Scientist: The target is a bacterial mRNA interferase: MELNRGDIVIVNLYPKKGDEVGKIRPAVIISGNDENSILDTVILLPFSTDLLDDMFPYRLRIEKRDNLKENSDILINQIRTLSKTRIKEKIAKLSNEEYDLVIQALCKNFQ

The starting binder is an antibody Fv: VH: QVQLVQSGAEVKKPGASVKVSCKASGYTFPGFFLHWVRQAPGQGLEWMGYILAEYDLVKYNEKFKGKATMTSDTSASTAYMELSSLRSDDTAVYYCARLVDLDEEDSYWGQGTTVTVSS VL: DIVMTQSPSTLSASVGDRVTITCKASQSVLTYLAWYQQKPGKAPKLLISDISTLASGVPSRFSGSGSGTEFTLTISSLQPDDFATYFCQQDLFGTVTFGQGTKLEIK

In silico complex, binder last:
Amino acid sequence: MELNRGDIVIVNLYPKKGDEVGKIRPAVIISGNDENSILDTVILLPFSTDLLDDMFPYRLRIEKRDNLKENSDILINQIRTLSKTRIKEKIAKLSNEEYDLVIQALCKNFQ
Amino acid sequence: QVQLVQSGAEVKKPGASVKVSCKASGYTFPGFFLHWVRQAPGQGLEWMGYILAEYDLVKYNEKFKGKATMTSDTSASTAYMELSSLRSDDTAVYYCARLVDLDEEDSYWGQGTTVTVSS
Amino acid sequence: DIVMTQSPSTLSASVGDRVTITCKASQSVLTYLAWYQQKPGKAPKLLISDISTLASGVPSRFSGSGSGTEFTLTISSLQPDDFATYFCQQDLFGTVTFGQGTKLEIK
């Protein structure tokens, strides 16, 4: 499976070692394509369908598209590095404009 | 107390269709993959696909695209699989299952639904 | 598609024997390997997940090992209840494939 920046994917976010059942949700790949092609991991941000208005830069609202059936908030401050093997399926993609906004929001969270 | 209860056995003629149901209880049905697996008489297990109802996602094994249609009713915690244009080689036991995933310690299977296609 | 090939297809053994069933993947499945037991007329039952983790209530005489492309299910001392068909399963990237099965018969 080829994984590119801005791809929206279904992932299992829980490690197998925990006592809890796995938490499956959409997420967006934010790591660059060079890293995605070379490393065994990707960097991603999870989604939530529990929408909260006016939460930028902690959340970024995106509209449903393709196989992402619900409007969602990207959880900017919940960055994760995961094995590519945690990814189950590609379901949608961010526009270039949306990806740029995600990166802008992420950078603001470090200031 | 995770439980998957399937609809009863079906006998069909070639060309007909059948819809198998799988009612889930004891867990939050929409948040987990629900798989469909078939087993022809005397044969092994064959994965048909899954549904993830929370995100309205369905994935088919390529072999069963156009043959099987997987749907769900989240309010009833029920998954469905419809088989169209039945042939004699569609005769099998059809299971719904919550298969083990990365972070899970167990799997849960329905009792199976026997579909017999005979002329 | 990842092909899972089990060997042997049929295994005859006696109560008390140590038995070994092998599953080979056509490409690496990393740690995404499970083993199931199925008795006639019944749904499969999970024995082992993640290569070697015993499922709830599974006796310790069952064990799993292996890595990458080759995996082994071992029963250290065969009991009468263990005569069944065994399947390996991979689920790398959300696509599931089963081995063809190994029928374990009483000798």

Where do they meet?

Colleague: The structures are models, so every effect on binding is a prediction, not a measurement. Numbering is sequential along each chain. In the heavy chain (HC), F33, Y55 and L57 cover a largely nonpolar target patch including I10, I24, P26 and I91. HC Y50 hydrogen-bonds to target E89, and HC D101 engages target N12 and K88. The light chain (LC) gathers around target T85, in a helix.

Scientist: The first trial is HC L102F with LC F93T. These CDR3 residues rest against target R86 and T85, respectively. What happens?

Colleague: Predicted binding is weaker, so the start remains the working design. The variant has no reliable pose to show which substitution matters.

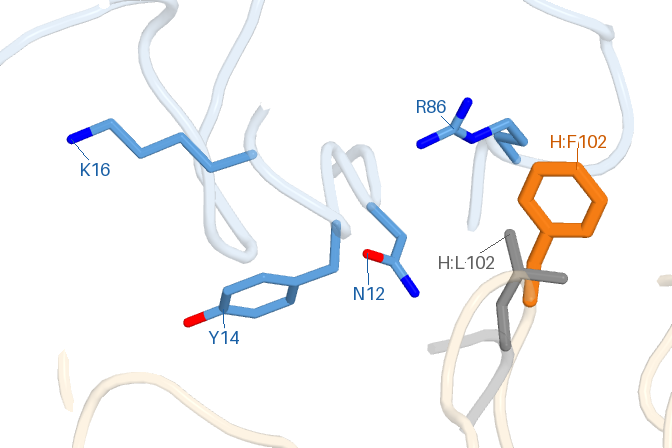
HC L102F near target N12 and R86, with the old side chain gray, the new one orange and target residues blue. Dashes in these pictures mark polar contacts in a single prediction; a bond that most other predictions lack is treated as absent in the text.

Scientist: What about HC L57W/D103W? L57, in CDR-H2, touches target I10 and I91; D103, in CDR-H3, touches target P15 and K16.

Colleague: The pair is predicted to bind worse. Its placement is uncertain, though either tryptophan might be too bulky.

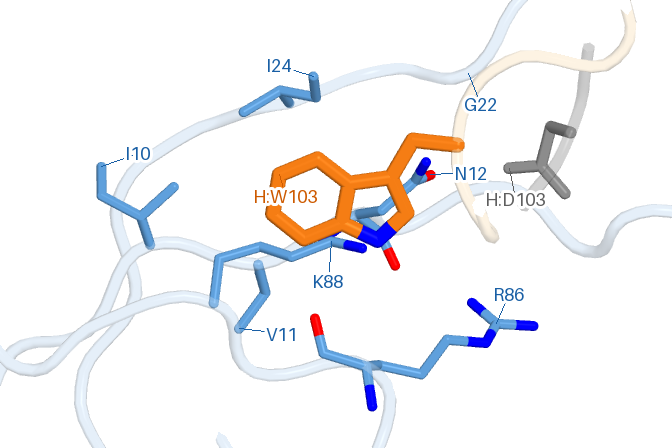
HC D103W, laid onto the earlier design's pose, near target N12, I24 and K88.

Scientist: And HC R98L, at the base of CDR-H3, where arginine makes no consistent target contact?

Colleague: Computed binding goes down. No dependable pose emerges, and the contacts don't explain the drop.

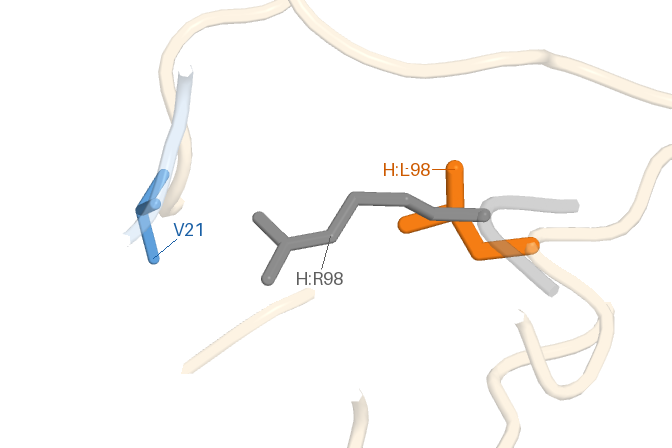
HC R98L with target V21.

Scientist: HC E104, in the same loop, lies against target V21. How does E104I fare?

Colleague: It is predicted to bind better and becomes the working design. Isoleucine meets target Y14, while HC F33 gains target I10 and HC F32 leaves target V21. A hydrocarbon side chain probably suits this aromatic neighborhood better than a carboxylate.

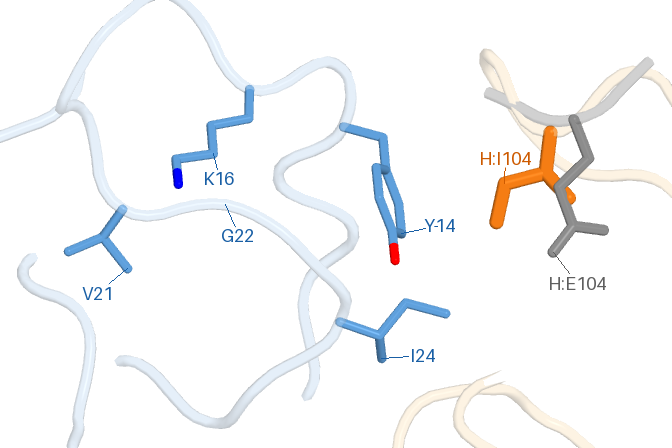
HC E104I near target Y14 and V21.

Scientist: Next is HC Y50K/D103E. Y50, in CDR-H2, hydrogen-bonds to target E89, and D103 now touches target Y14 and P15.

Colleague: Predicted binding is far weaker, with no trustworthy pose. Lysine could in principle pair with glutamate but may be a poor replacement for the ring and hydroxyl. The two substitutions aren't separated, though.

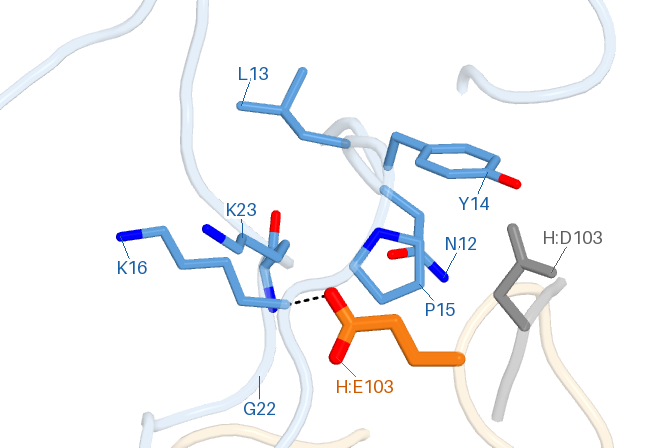
HC D103E near target Y14, P15 and K16.

Scientist: What of HC G31T/D103S? G31, in CDR-H1, only grazes target I24, and D103 has those same neighbors.

Colleague: It is predicted to be neutral and isn't kept. Threonine reaches target K23, serine retains only target Y14, and HC D56 loses target K69. Gains and losses may cancel.

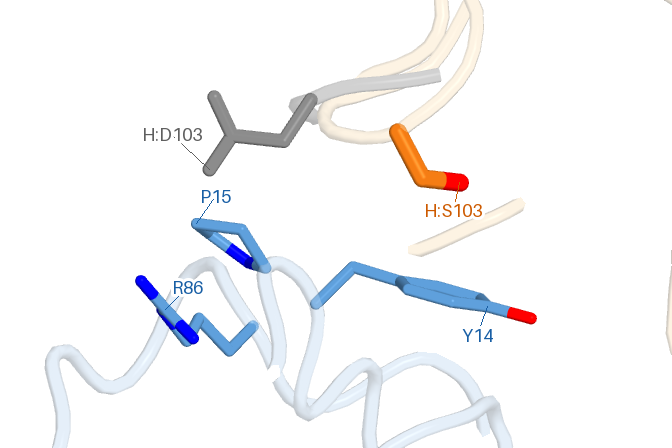
HC D103S near target Y14 and P15.

Scientist: Then HC L52M/L102S? L52, in CDR-H2, sits against target I10 and I24. L102 leans on target R86, and its backbone hydrogen-bonds to target N12.

Colleague: This is expected to be a much weaker binder. Its pose is unresolved; disturbed packing at either position could be responsible.

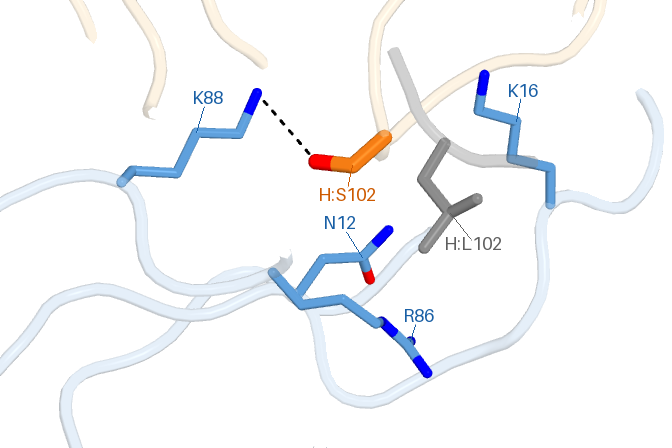
HC L102S near target N12 and R86.

Scientist: How about HC F32T with LC F93Q? The rings currently touch target Y14 and T85, respectively.

Colleague: Computed binding is about the same, so both phenylalanines stay. Threonine makes no lasting contact, but glutamine hydrogen-bonds to the backbone of target M1 and K84, and HC L102 adds packing against target N12. These may offset the lost rings.

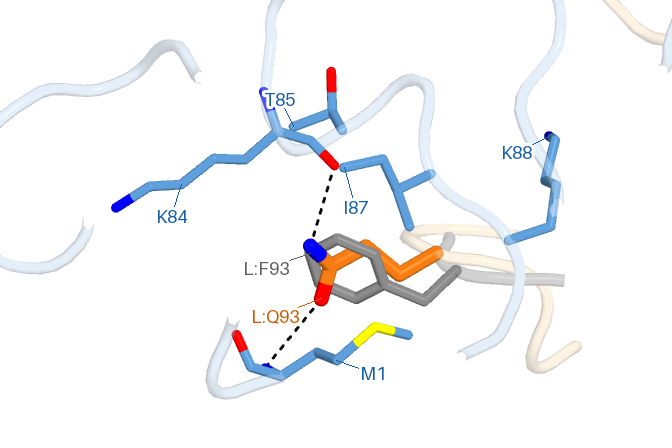
LC F93Q near target M1, K84 and T85.

Scientist: HC K59, in CDR-H2, lies against target E89. What does K59D do?

Colleague: It is predicted to be strongly deleterious. The new geometry is uncertain, but an acid replacing a base beside that glutamate suggests repulsion.

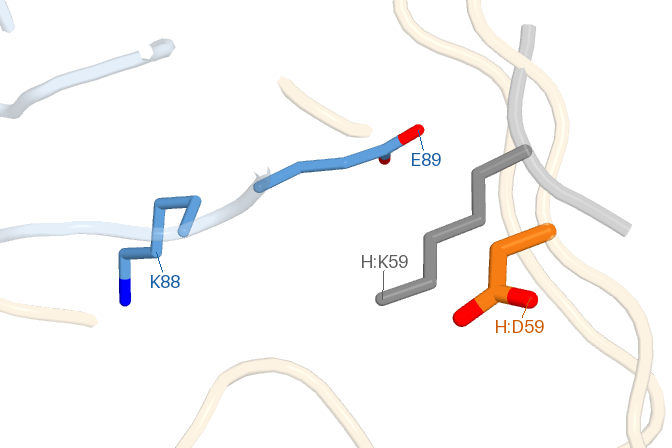
HC K59D near target K88 and E89.

Scientist: And HC D56R/D103G? D56, in CDR-H2, touches target K69, while D103 touches target Y14 and P15.

Colleague: Predicted binding is stronger, and both substitutions join the working design. Arginine still touches target K69, hydrogen-bonds to its backbone and forms a salt bridge with target E70. Glycine has no stable contact. Arginine's reach and charge plausibly help, though glycine could also relax CDR-H3.

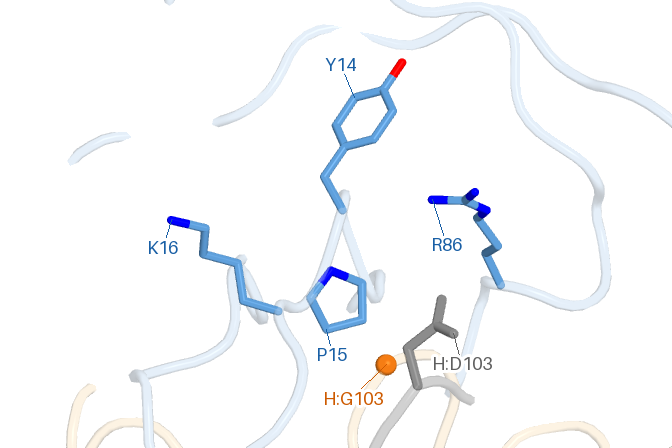
HC D103G near target Y14, P15 and K16.

Scientist: In this working design, HC F32 has no persistent target contact. What about F32R?

Colleague: Predicted binding hardly changes, so it isn't adopted. Arginine lies against target Y14 and HC L102 gains packing with target N12, but HC F33 loses target I10, perhaps an even trade.

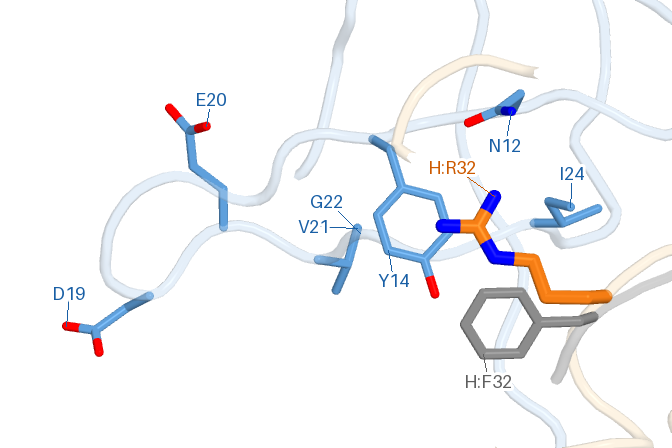
HC F32R near target Y14, D19 and E20.

Scientist: Next comes HC G31D/L102E. G31 brushes target I24, while L102 touches target R86 and bonds through its backbone to target N12.

Colleague: Computed binding goes up, and both are carried forward. Aspartate forms a salt bridge with target K23. Glutamate keeps the old contacts, adding a hydrogen bond to target N12 and a salt bridge with target K88. Acids seem to complement these basic spots, but neither can take sole credit.

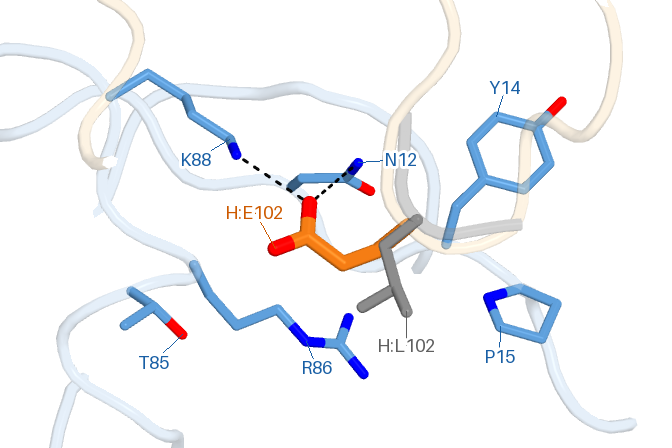
HC L102E near target N12, R86 and K88.

Scientist: What about HC L57M with LC F93E? The leucine contacts target I10 and I91, the phenylalanine target M1, K84 and T85.

Colleague: That variant is predicted to bind far worse. Methionine keeps the leucine's partners, while the new glutamate trades the ring's packing for a hydrogen bond to the target M1 backbone. HC E102 also shifts its salt bridge from target K88 to R86, losing packing there and a hydrogen bond to target N12. Since glutamine at LC 93 was tolerated in another pair, charge may be the problem, though methionine could contribute.

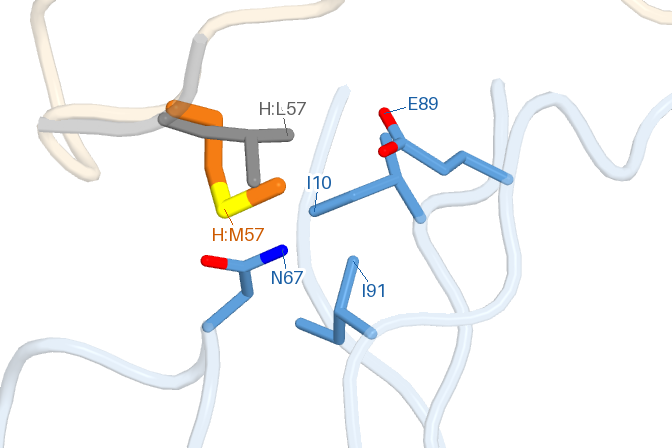
HC L57M near target I10 and I91.

Scientist: LC Y32, in CDR-L1, both touches and hydrogen-bonds to target T85. How does Y32T do?

Colleague: It is predicted to be beneficial and enters the working design. Threonine still touches target T85, which now hydrogen-bonds to HC E102. The HC R56 backbone bonds to target K69, and HC L57 reaches target N67. Meanwhile HC F33 loses target I10, HC Y55 loses target T49, and HC E102 loses a hydrogen bond to target N12. The smaller residue may let the whole interface settle differently.

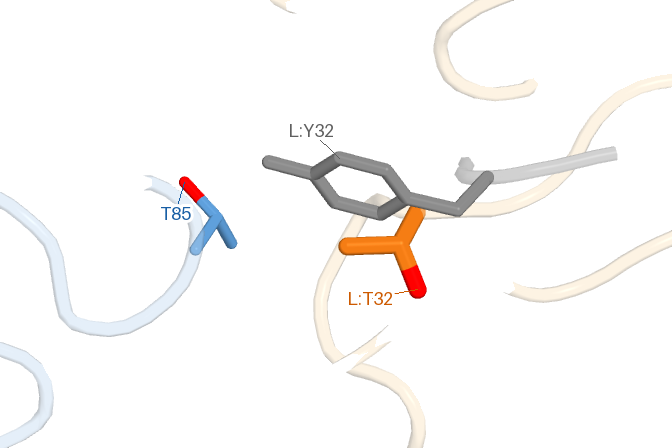
LC Y32T beside target T85.

Scientist: HC F32 now rests on target Y14. What happens with F32Y?

Colleague: Computed binding stays about level, and phenylalanine remains. Tyrosine makes the same contact, so its hydroxyl apparently adds little.

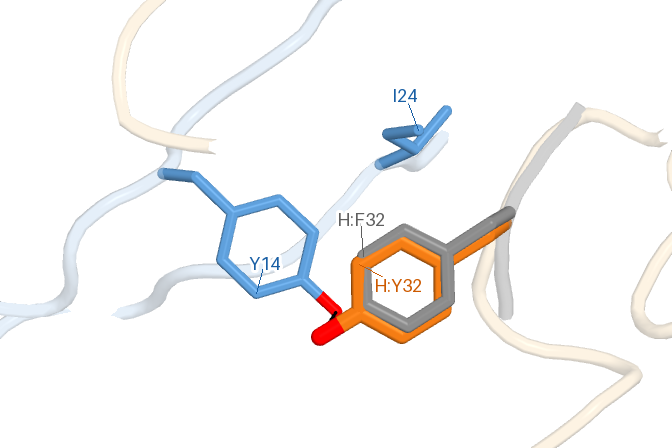
HC F32Y near target Y14 and I24.

Scientist: And HC E102N? The glutamate hydrogen-bonds to target T85, forms a salt bridge with target R86 and touches both; its backbone bonds to target N12.

Colleague: It is predicted to be neutral, so glutamate stays. Asparagine preserves the hydrogen bonds and contact with target R86 without the salt bridge, and HC F33 regains target I10. The charge therefore looks dispensable here.

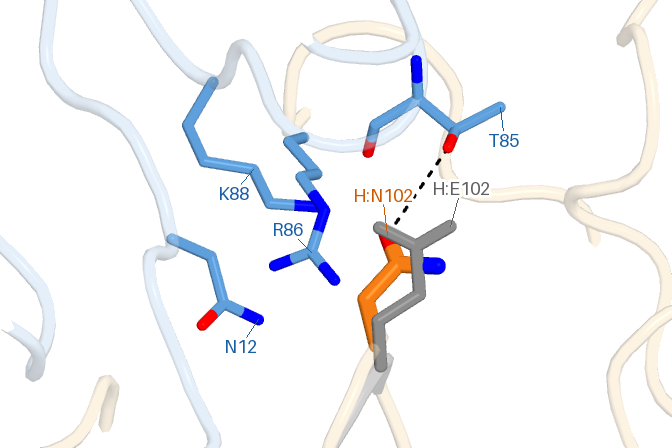
HC E102N near target N12, T85 and R86.

Scientist: What about HC V58T, in CDR-H2, where valine has no regular target partner?

Colleague: Predicted binding is essentially unchanged, and valine is retained. Threonine only skims target E89, probably too lightly to matter.

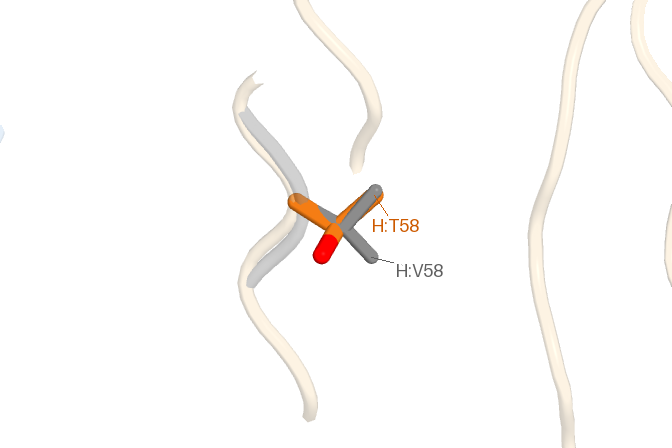
HC V58T, with no target residue close enough to draw.

Scientist: Which design comes out best overall?

Colleague: The one carrying HC G31D/D56R/L102E/D103G/E104I and LC Y32T. Its interface is confidently modeled, and it is predicted to bind far better than the start: VH: QVQLVQSGAEVKKPGASVKVSCKASGYTFPDFFLHWVRQAPGQGLEWMGYILAEYRLVKYNEKFKGKATMTSDTSASTAYMELSSLRSDDTAVYYCARLVDEGIEDSYWGQGTTVTVSS VL: DIVMTQSPSTLSASVGDRVTITCKASQSVLTTLAWYQQKPGKAPKLLISDISTLASGVPSRFSGSGSGTEFTLTISSLQPDDFATYFCQQDLFGTVTFGQGTKLEIK

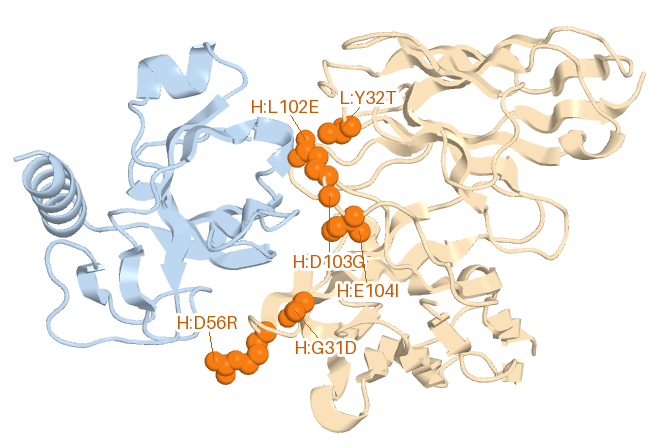
The final complex, with the target pale blue, the binder pale orange and side chains that differ from the start as orange spheres.

Scientist: So what does this target want from a binder?

Colleague: The predictions favor nonpolar packing bordered by matched polar groups. HC F33, L52, Y55 and L57 cover the target patch around I10, I24, P26 and I91, and a hydrophobic HC 104 suits target Y14. HC Y50 and D101 supply polar links to target E89, N12 and K88.

From paired substitutions, they also favor an acid at HC 31 for target K23, arginine at HC 56 for target K69 and E70, and a small residue at HC 103. At HC 102, a hydrogen-bonding side chain serves with or without charge. Near target T85, they prefer threonine to tyrosine at LC 32, with phenylalanine, or possibly glutamine, at LC 93. HC 32 is permissive.

They argue against an acid at HC 59, beside target E89, and against leucine at HC 98. With less certainty, because the substitutions came in pairs, they discourage large aromatics at HC 57, 102 and 103, an acid at LC 93, and replacing HC Y50 or L52.